# Binding a helix and its neighbouring loops on a nucleotidyltransferase

An isoleucine sits just past the end of a highly charged helix on our target, a nucleotidyltransferase family protein from Pseudoxanthomonas. The starting design, a 63-residue minibinder, gathers side chains from both of its helices around it.

Target: MPTSALHAGLHDALPELARTFRDPWWIIGSAAMALAGIPDIVPQDIDVLCSRRDALRLREAWIDHVDAAYQPADDARFRSTFARFTHLPMPLEVMGGLEVMTAIGWQELDVRDDVRIDVGGHAVRIPTREDQRRILLAFGREKDLAKAARIPAASEHPHVA

Starting binder: MPLSPAAVRRLRARRRALKRQLRALSEEMLRNPAASRGAHDQQNPAVQFVLASVSEINKALAQ

Predicted structure:
């Protein structure tokens, strides 16, 4: 039973993502934070990290649903094979071969460690909480740093009051 | 202002052709990494033309 716009969006998207993608892929960003159980996260879209060729495959499969006028922010900081889709209960963005500008130039973003979450019978990969924090710190925008601060350290557990 | 059946068939045929064109552009980008360098590929004029054209066809078909 769907309980949120995120789960409704994933339920509708996952069959096509699973059918279309051939390389490893992950949900990242605030959707991944919510799936990992970080409290008080209300995702506004579903961010998907995938290979460049899988992003092209999905854009072809969903060409009728591409938001052709949308421009992703921060072109100087991020680059990818990008598309935004608006036919789902929640917008979905795909970032194929995502790179981030660093002091030594453009570096491809990777997911170093992940977990699987079941959503409507589909296995969905998200980075581990620690890897999500690493990724948000690498993104480095003020909003990303604020999100990273909301992810507890791996050994940190609230003591039962 | 519903479209005639002939106009609908014409728009659908054009949409199919645009989808083939996007596939050809995507295959070239994969074969030639230089063609895919830079910011987001939606700034590529040929890709942008195809995406915008399909969007306009879909708006017309939805009326």
């Amino acid at each position: 039973m769907p309980t949120s716009a995120l789960h409704a969006g994933l339920h509708d998207a996952l069959p096509e993502l699973a059918r279309t993608f051939r390389d490893p892929w992950w949900i990242i960003g605030s959707a991944a934070m919510a799936l990992a159980g970080i409290p008080d996260i209300v995702p506004q879209d579903i961010d998907v990290l995938c290979s460049r060729r899988d992003a092209l495959r999905l854009r072809e499969a969903w060409i009728d649903h591409v938001d052709a006028a949308y421009q992703p922010a921060d072109d100087a900081r991020f680059r990818s094979t990008f598309a935004r889709f608006t036919h789902l209960p929640m917008p979905l963005e795909v970032m194929g071969g995502l790179e981030v500008m660093t002091a030594i130039g453009w570096q491809e973003l990777d997911v170093r460690d992940d977990v699987r979450i079941d959503v409507g019978g589909h296995a969905v990969r998200i980075p581990t909480r620690e890897d999500q924090r690493r990724i948000l710190l690498a993104f480095g925008r003020e909003k990303d740093l604020a999100k990273a601060a909301r992810i507890p350290a791996a050994s940190e557990h609230p003591h039962v009051a | 202002m519903p479209l005639s059946p002939a106009a609908v068939r014409r728009l659908r045929a054009r949409r199919r052709a645009l989808k083939r064109q996007l596939r050809a552009l995507s295959e070239e980008m994969l074969r030639n990494p230089a063609a895919s360098r830079g910011a987001h590929d939606q700034q590529n004029p040929a890709v942008q033309f195809v995406l915008a054209s399909v969007s306009e066809i879909n708006k017309a078909l939805a009326q």

Every structure and binding outcome here comes from computational prediction, and none is measured.

The isoleucine is target I63, and binder residues K19, L22, L51 and V54 rest against it. Binder helix 1 follows the target helix bearing R52, R53, L56, R57, R59 and E60, while helix 2 reaches toward the loop around target R79. Below, residues belong to the binder unless marked as the target's. Each mutant is built on the running best, initially the starting design.

## The edges of the interface

The first mutant combines L30Y, A39L and Q42K. L30 lies against target R53 and L56, while A39 and Q42 only graze the surface. After these substitutions, the predicted affinity is lower. L39 now meets target R79 and K42 stays peripheral, but Y30 keeps only target R53. Giving up target L56 with little in return may contribute.

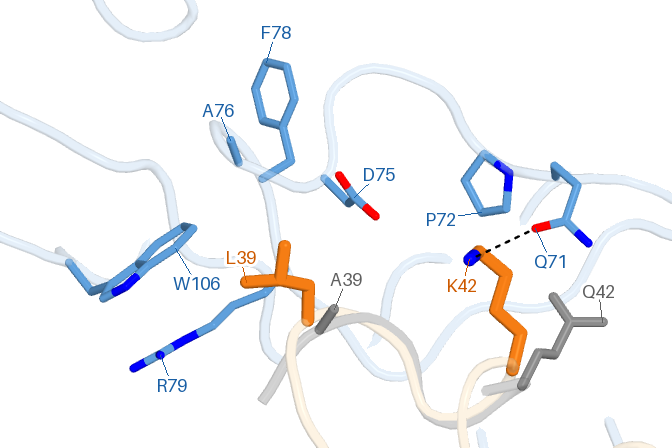
Q42K and A39L near target Q71, P72, D75 and R79, with old side chains gray, new ones orange and target residues blue. The close-ups each come from a single predicted structure, whose polar contacts are dashed; a bond that most other predictions lack is treated as absent in the text.

L30S changes the same leucine, and comes with G38Y at a glycine that skims target R79. Following this pair, modelled binding is reduced. S30 hardly reaches the target, Y38 finds no lasting partner, and the hydrogen bonds from M29 and S36 to target R52 disappear. New bonds from D41 and Q42 to the target backbone apparently do not compensate.

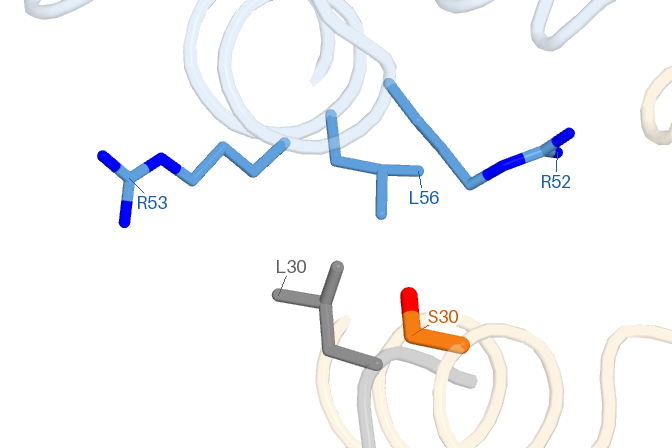
L30S beside target R52, R53 and L56.

D41T and N58E alter polar contacts on helix 2, where D41 forms a salt bridge with target R59 and N58 hydrogen-bonds to target D64. The pair is predicted to make a looser binder than the running best. T41 loses the bridge, and E58 puts a negative charge beside target D64, which trades K19 for R15 as its partner. Either lost attraction or added repulsion could be responsible.

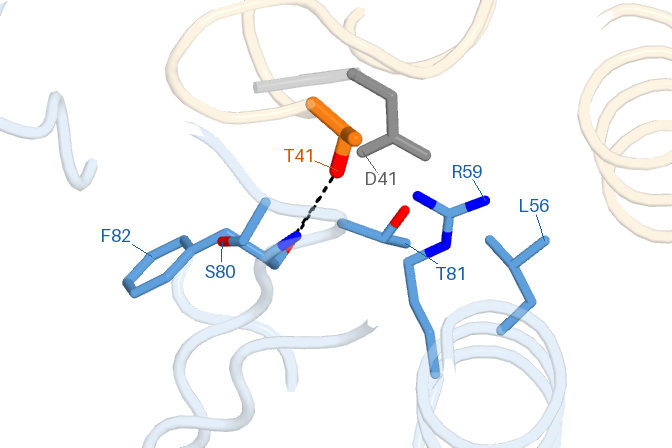
D41T with target R59, S80, T81 and F82.

## Helix 1 against the target helix

Next come R15P, L22W, A39Q and L51E. L22 and L51 both cover target I63, with L51 also reaching target V66; R15 and A39 make only glancing contact. With these substitutions, the binder is expected to bind far less avidly. No reliable bound arrangement emerges, so we can only reason from chemistry: proline disrupts helices, tryptophan needs room, and glutamate suits a nonpolar patch poorly.

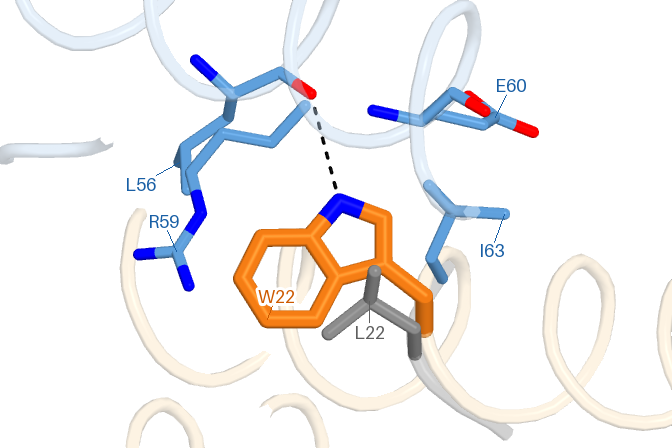
L22W among target L56, R59, E60 and I63.

Another mutant pairs L22Y with N32I. L22 rests on target I63, and the loop residue N32 has no stable contact. Benchmarked against the running best, this mutant ranks far higher for predicted binding, and both substitutions are carried forward. Y22 retains target I63, extends over target R59 and E60, and hydrogen-bonds to that arginine. Nearby, R37 settles against target R52 as S36 releases it, and H40 gains target F78. Since I32 remains unengaged, the tyrosine is the likelier cause, though it is not tested alone. A ring tipped with a hydroxyl plausibly suits this partly nonpolar, partly charged surface.

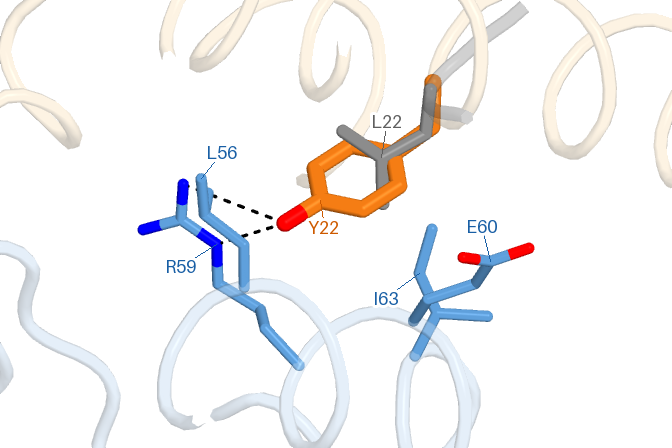
L22Y among target L56, R59, E60 and I63.

Now consider M29I, A34K and A52R. M29 touches target L56 and makes a backbone hydrogen bond to target R52, while A34 and A52 brush target R79 and A68, respectively. The computed affinity conferred by this set exceeds that of the running best, so all three are kept. I29 preserves the backbone bond, binder R52 lies against target A68, and K34 approaches target E99 and E108. R37 also gains a backbone hydrogen bond to target R79. Longer reach at the former alanines may help, but the credit cannot be divided.

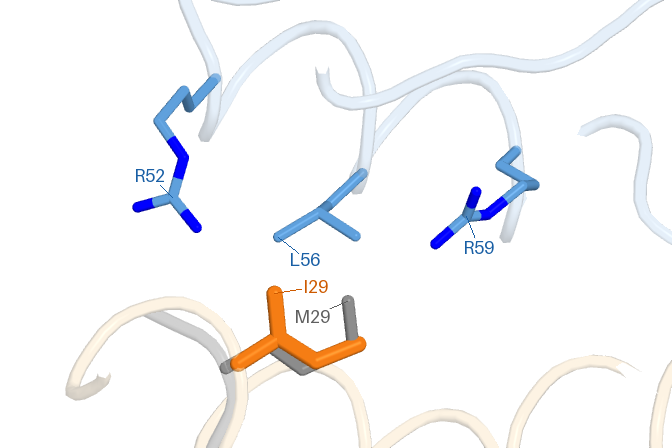
M29I beside target R52, L56 and R59.

## The target's loops and acidic side chains

R15F, S26A and H40W arrive together. R15 grazes target D64 and S26 sits on target L56. H40 nestles among target P72, F78, R79 and F82, hydrogen-bonding to target S80. After these substitutions, the predicted affinity is much lower, and the binder cannot be placed with confidence. One possibility is that tryptophan is too large for the histidine's niche and cannot reproduce its hydrogen bonds.

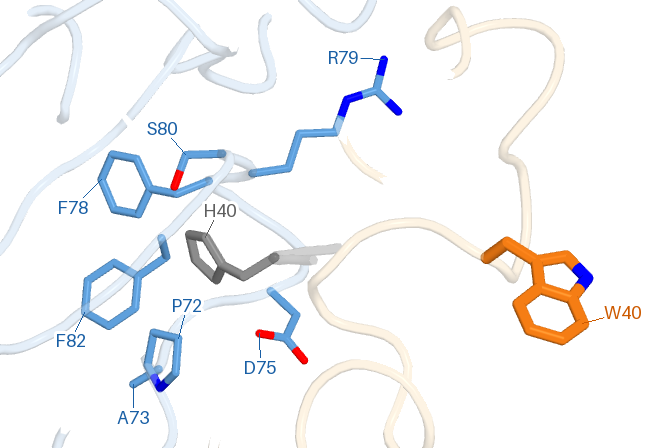
H40W overlaid on the earlier design's pose, with target P72, F78, R79, S80 and F82.

The next mutant carries K19R, K34D, R37W and H40N. K19 touches target I63 and pairs with target D64, K34 is peripheral, R37 contacts target R52 and R79, and H40 fills its niche. Following these changes, modelled binding is greatly reduced. R19 keeps only the salt bridge, W37 hardly engages, and N40 retains just target F82. D34 pairs with target R52 but sits near the like-charged target E99. The accumulated loss of packing and hydrogen bonds probably outweighs the new bridge.

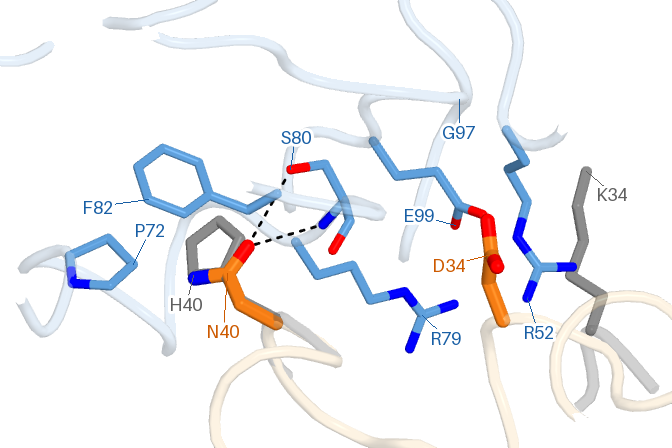
H40N and K34D with target R52, S80, F82 and E99.

R23K and N44Q both preserve side-chain character. R23 forms a salt bridge with target E60, and N44 has no regular partner. Together they are predicted to make the binder looser than the running best. K23 keeps the bridge and Q44 stays free, so the local contacts do not explain the result. Farther away, H40 loses target F78, and D41 loses hydrogen bonds to the backbone of target S80 and F82.

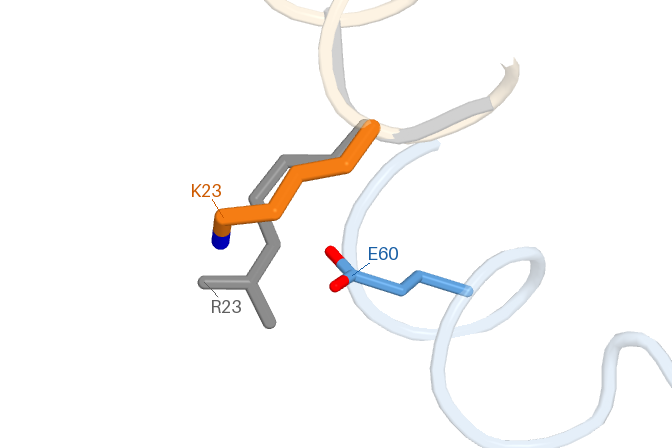
R23K beside target E60.

Take R15E, V47L, Q48L and N58Q. N58 hydrogen-bonds to target D64, while R15, V47 and Q48 lightly touch target D64, R59 and the A68 region, respectively. With this set, the binder is expected to bind much less avidly. Q58 keeps the hydrogen bond and the leucines remain marginal, but E15 brings negative charge near target D64. That repulsion may contribute, although with new salt bridges forming elsewhere, the contacts do not fully explain so large a drop.

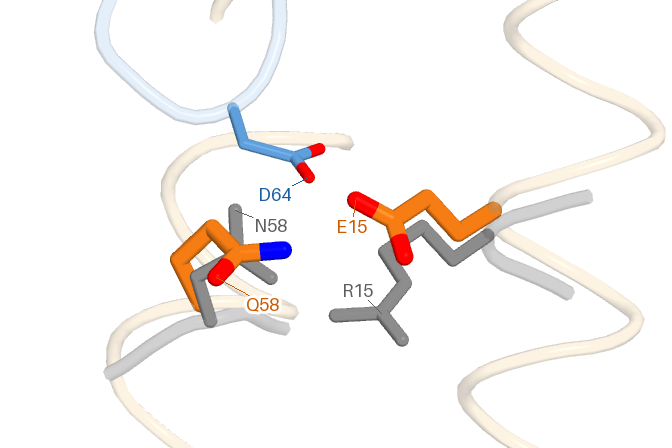
N58Q and R15E around target D64.

K19E, R37H and V54M follow. K19 bridges to target D64, R37 contacts target R52 and R79, and V54 skirts target I63 and D64. Benchmarked against the running best, the mutant ranks far lower for predicted binding. It has no dependable pose to inspect, but reversing the charge at position 19 would again confront target D64 with an acid.

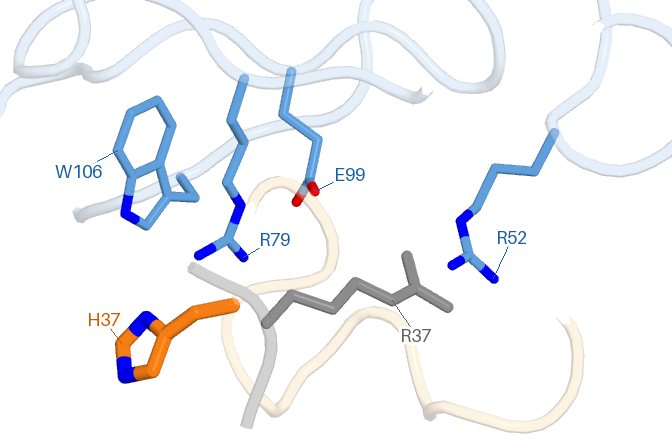
R37H superimposed on the earlier design's pose, with target R52, R79, E99 and W106.

## The arginine-rich face of the target helix

The next combination is R23K, S26A, L30E and Q43L. R23 pairs with target E60, S26 touches target L56, L30 covers target R52, R53 and L56, and Q43 hydrogen-bonds to target P72 and D75. The predicted affinity conferred by these substitutions exceeds that of the running best, and all four are carried forward.

E30 stays against target R53 and forms a salt bridge with target R57. K23 and A26 keep their predecessors' partners, while L43 disengages. The whole binder shifts, bringing R37 from target R52 onto target R79, and L51 against target R59. An acid facing this basic patch is an attractive explanation, though no mutant isolates it. Notice that R23K and S26A each appeared earlier in a losing mutant: a group's outcome is not a verdict on each member.

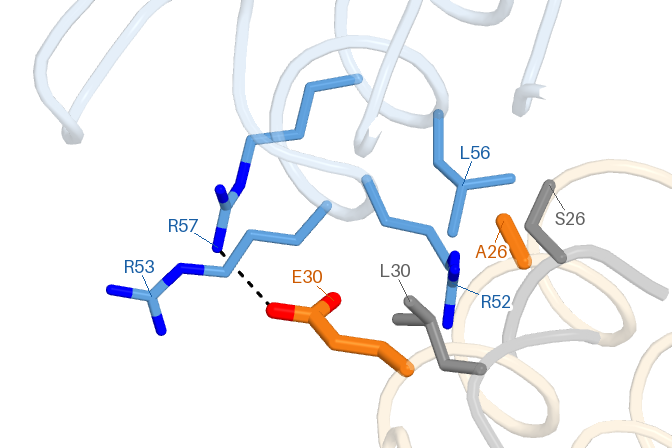
L30E and S26A along target R52, R53, L56 and R57.

R12K and H40T are made in this shifted pose, where R12 is off the interface and H40 now leans on and hydrogen-bonds to target R52. After both substitutions, the computed affinity is about the same, and the running best stays. K12 is also free, and T40 scarcely reaches target R52, suggesting that the histidine's new contact is worth little.

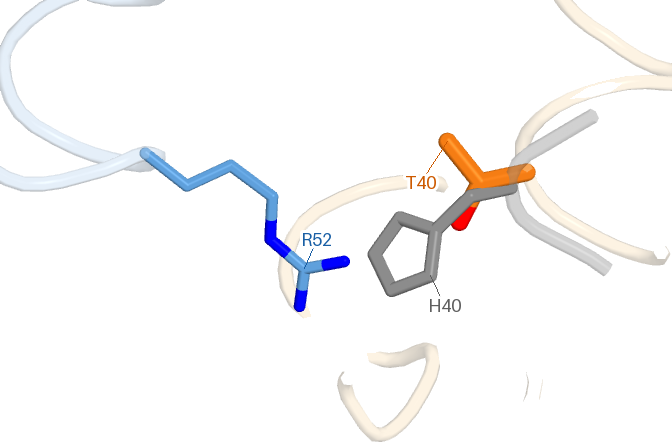
H40T beside target R52.

Now take Y22Q, R37Y and S55L. Y22 spans target R59, E60 and I63, with hydrogen bonds to target R59 and the backbone of target L56. R37 touches target R79 and pairs with target E99, while S55 is marginal. Following these substitutions, predicted binding is sharply reduced. Q22 retains only target I63, Y37 moves to target R52, and L55 remains marginal. The pose shifts, and E30 loses target R57. Removing the ring at position 22 is a plausible cause, as is removing the charge at 37.

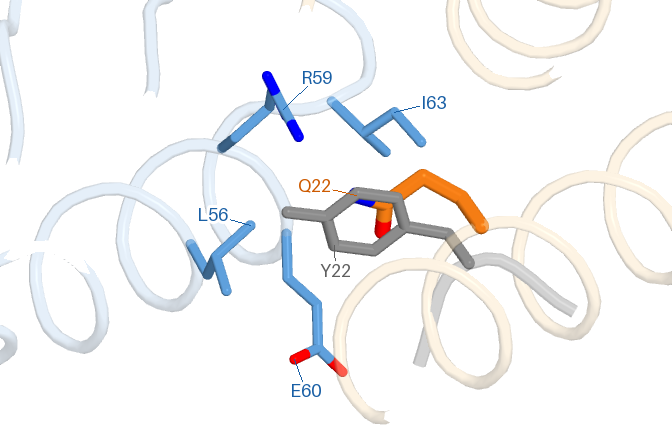
Y22Q among target L56, R59, E60 and I63.

## The rim and centre of the site

R16A replaces an arginine with no lasting contact, and H40T again replaces the histidine on target R52. The pair is predicted to leave the binder neither appreciably tighter nor looser, and is not kept. A16 stays clear of the target and T40 only grazes it, supporting the inference that H40 is dispensable in this pose.

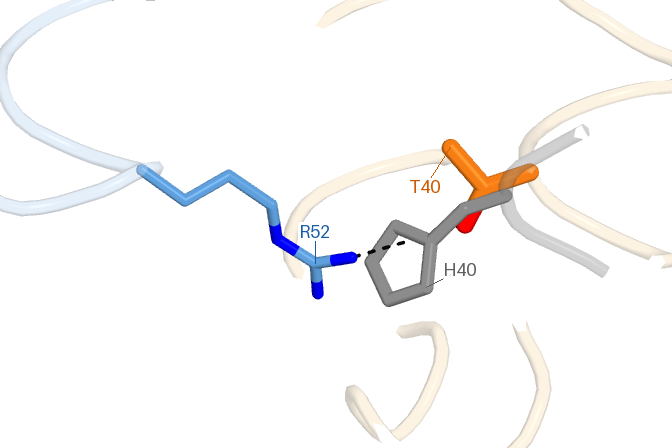
H40T, from the mutant containing R16A, near target R52.

I29Y, E30Q and V54E involve both helices. I29 rests on target L56, E30 engages target R53 and R57, and V54 touches target I63. With these substitutions, the binder is expected to bind far less avidly. No trustworthy complex is obtained. Crowding at position 29, a neutralized salt bridge and a charge beside target I63 are all possible reasons.

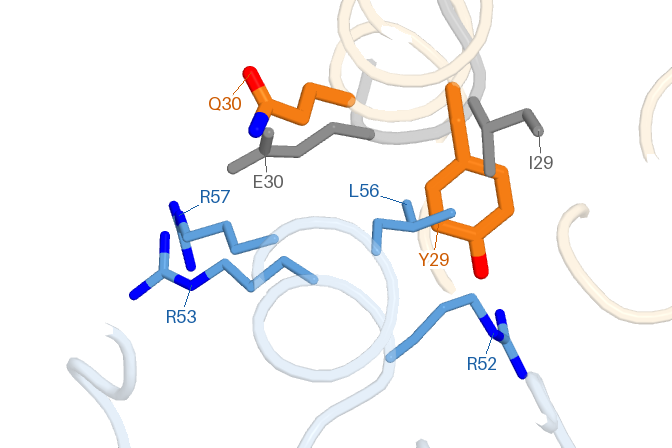
I29Y and E30Q overlaid on the earlier design's pose, with target R52, R53, L56 and R57.

R12K and S36N change a helix residue and a loop residue, neither in sustained contact with the target. Benchmarked against the running best, this mutant ranks about equally for predicted binding and is not adopted. The new side chains are just as detached, which probably explains the tolerance.

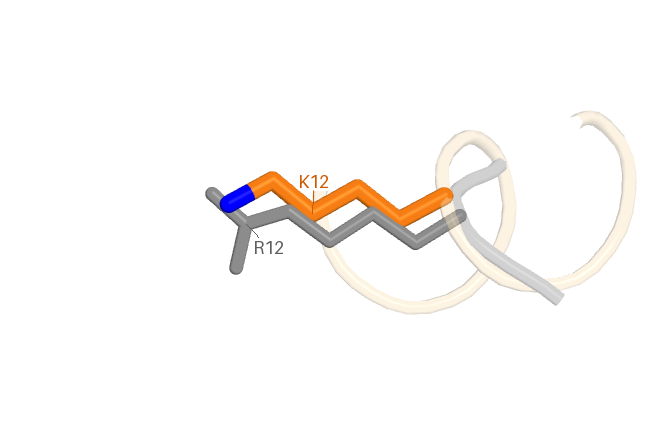
R12K, with no target residue near enough to draw.

Consider Y22D, H40E, L51Y and N58K. Y22 and L51 both lie on target R59 and I63, while H40 and N58 hydrogen-bond to target R52 and D64, respectively. The modelled affinity conferred by this set trails that of the running best by a wide margin. The binder's placement is too uncertain to read contacts, but removing one ring and adding another may disrupt the packing around target I63.

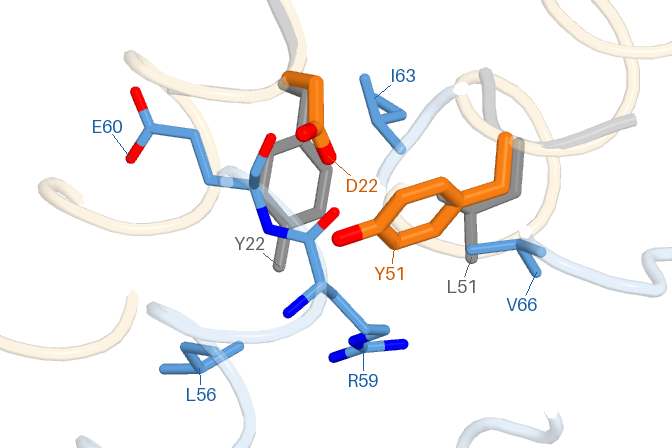
Y22D and L51Y superimposed on the earlier design's pose, with target R59, E60, I63 and V66.

## The whole interface

The best design overall carries L22Y, R23K, S26A, M29I, L30E, N32I, A34K, Q43L and A52R. It is predicted to bind far better than the start, with a confidently modelled interface.

Final binder: MPLSPAAVRRLRARRRALKRQYKALAEEIERIPKASRGAHDQLNPAVQFVLRSVSEINKALAQ

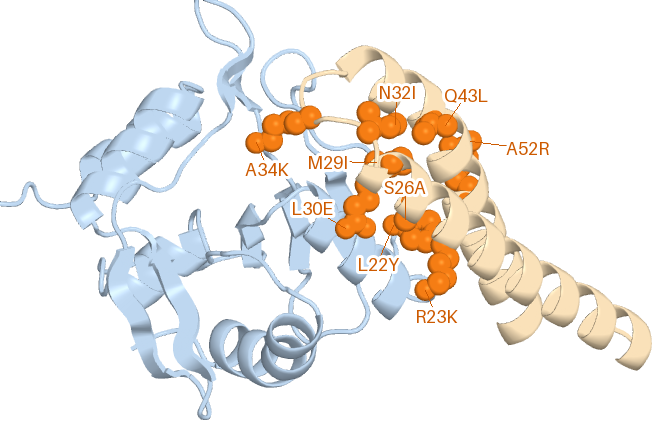
The final complex, with the target pale blue, the binder pale orange and side chains that differ from the start as orange spheres.

The predictions favor a nonpolar centre surrounded by matched charges. At the centre, tyrosine at binder position 22 supplies both packing and hydrogen bonds, and joins the aliphatic L51 and V54 around target I63. A small residue at 26 and an aliphatic one at 29 cover target L56.

Around that centre, the favored design presents positive side chains at 19, 23, 34 and 37 to target D64, E60, E108 and E99, respectively, and an acid at 30 to target R57. N58 offers target D64 a neutral hydrogen bond, and binder R52 reaches target A68. Positions 12, 16, 36 and, in the final pose, 40 tolerate the substitutions tried.

The predictions disfavor mutants that put acids near target D64 or I63, replace Y22 with a smaller polar residue, or introduce proline into helix 1. Because substitutions come in groups, these preferences remain inferences, and each should be checked again whenever the pose moves.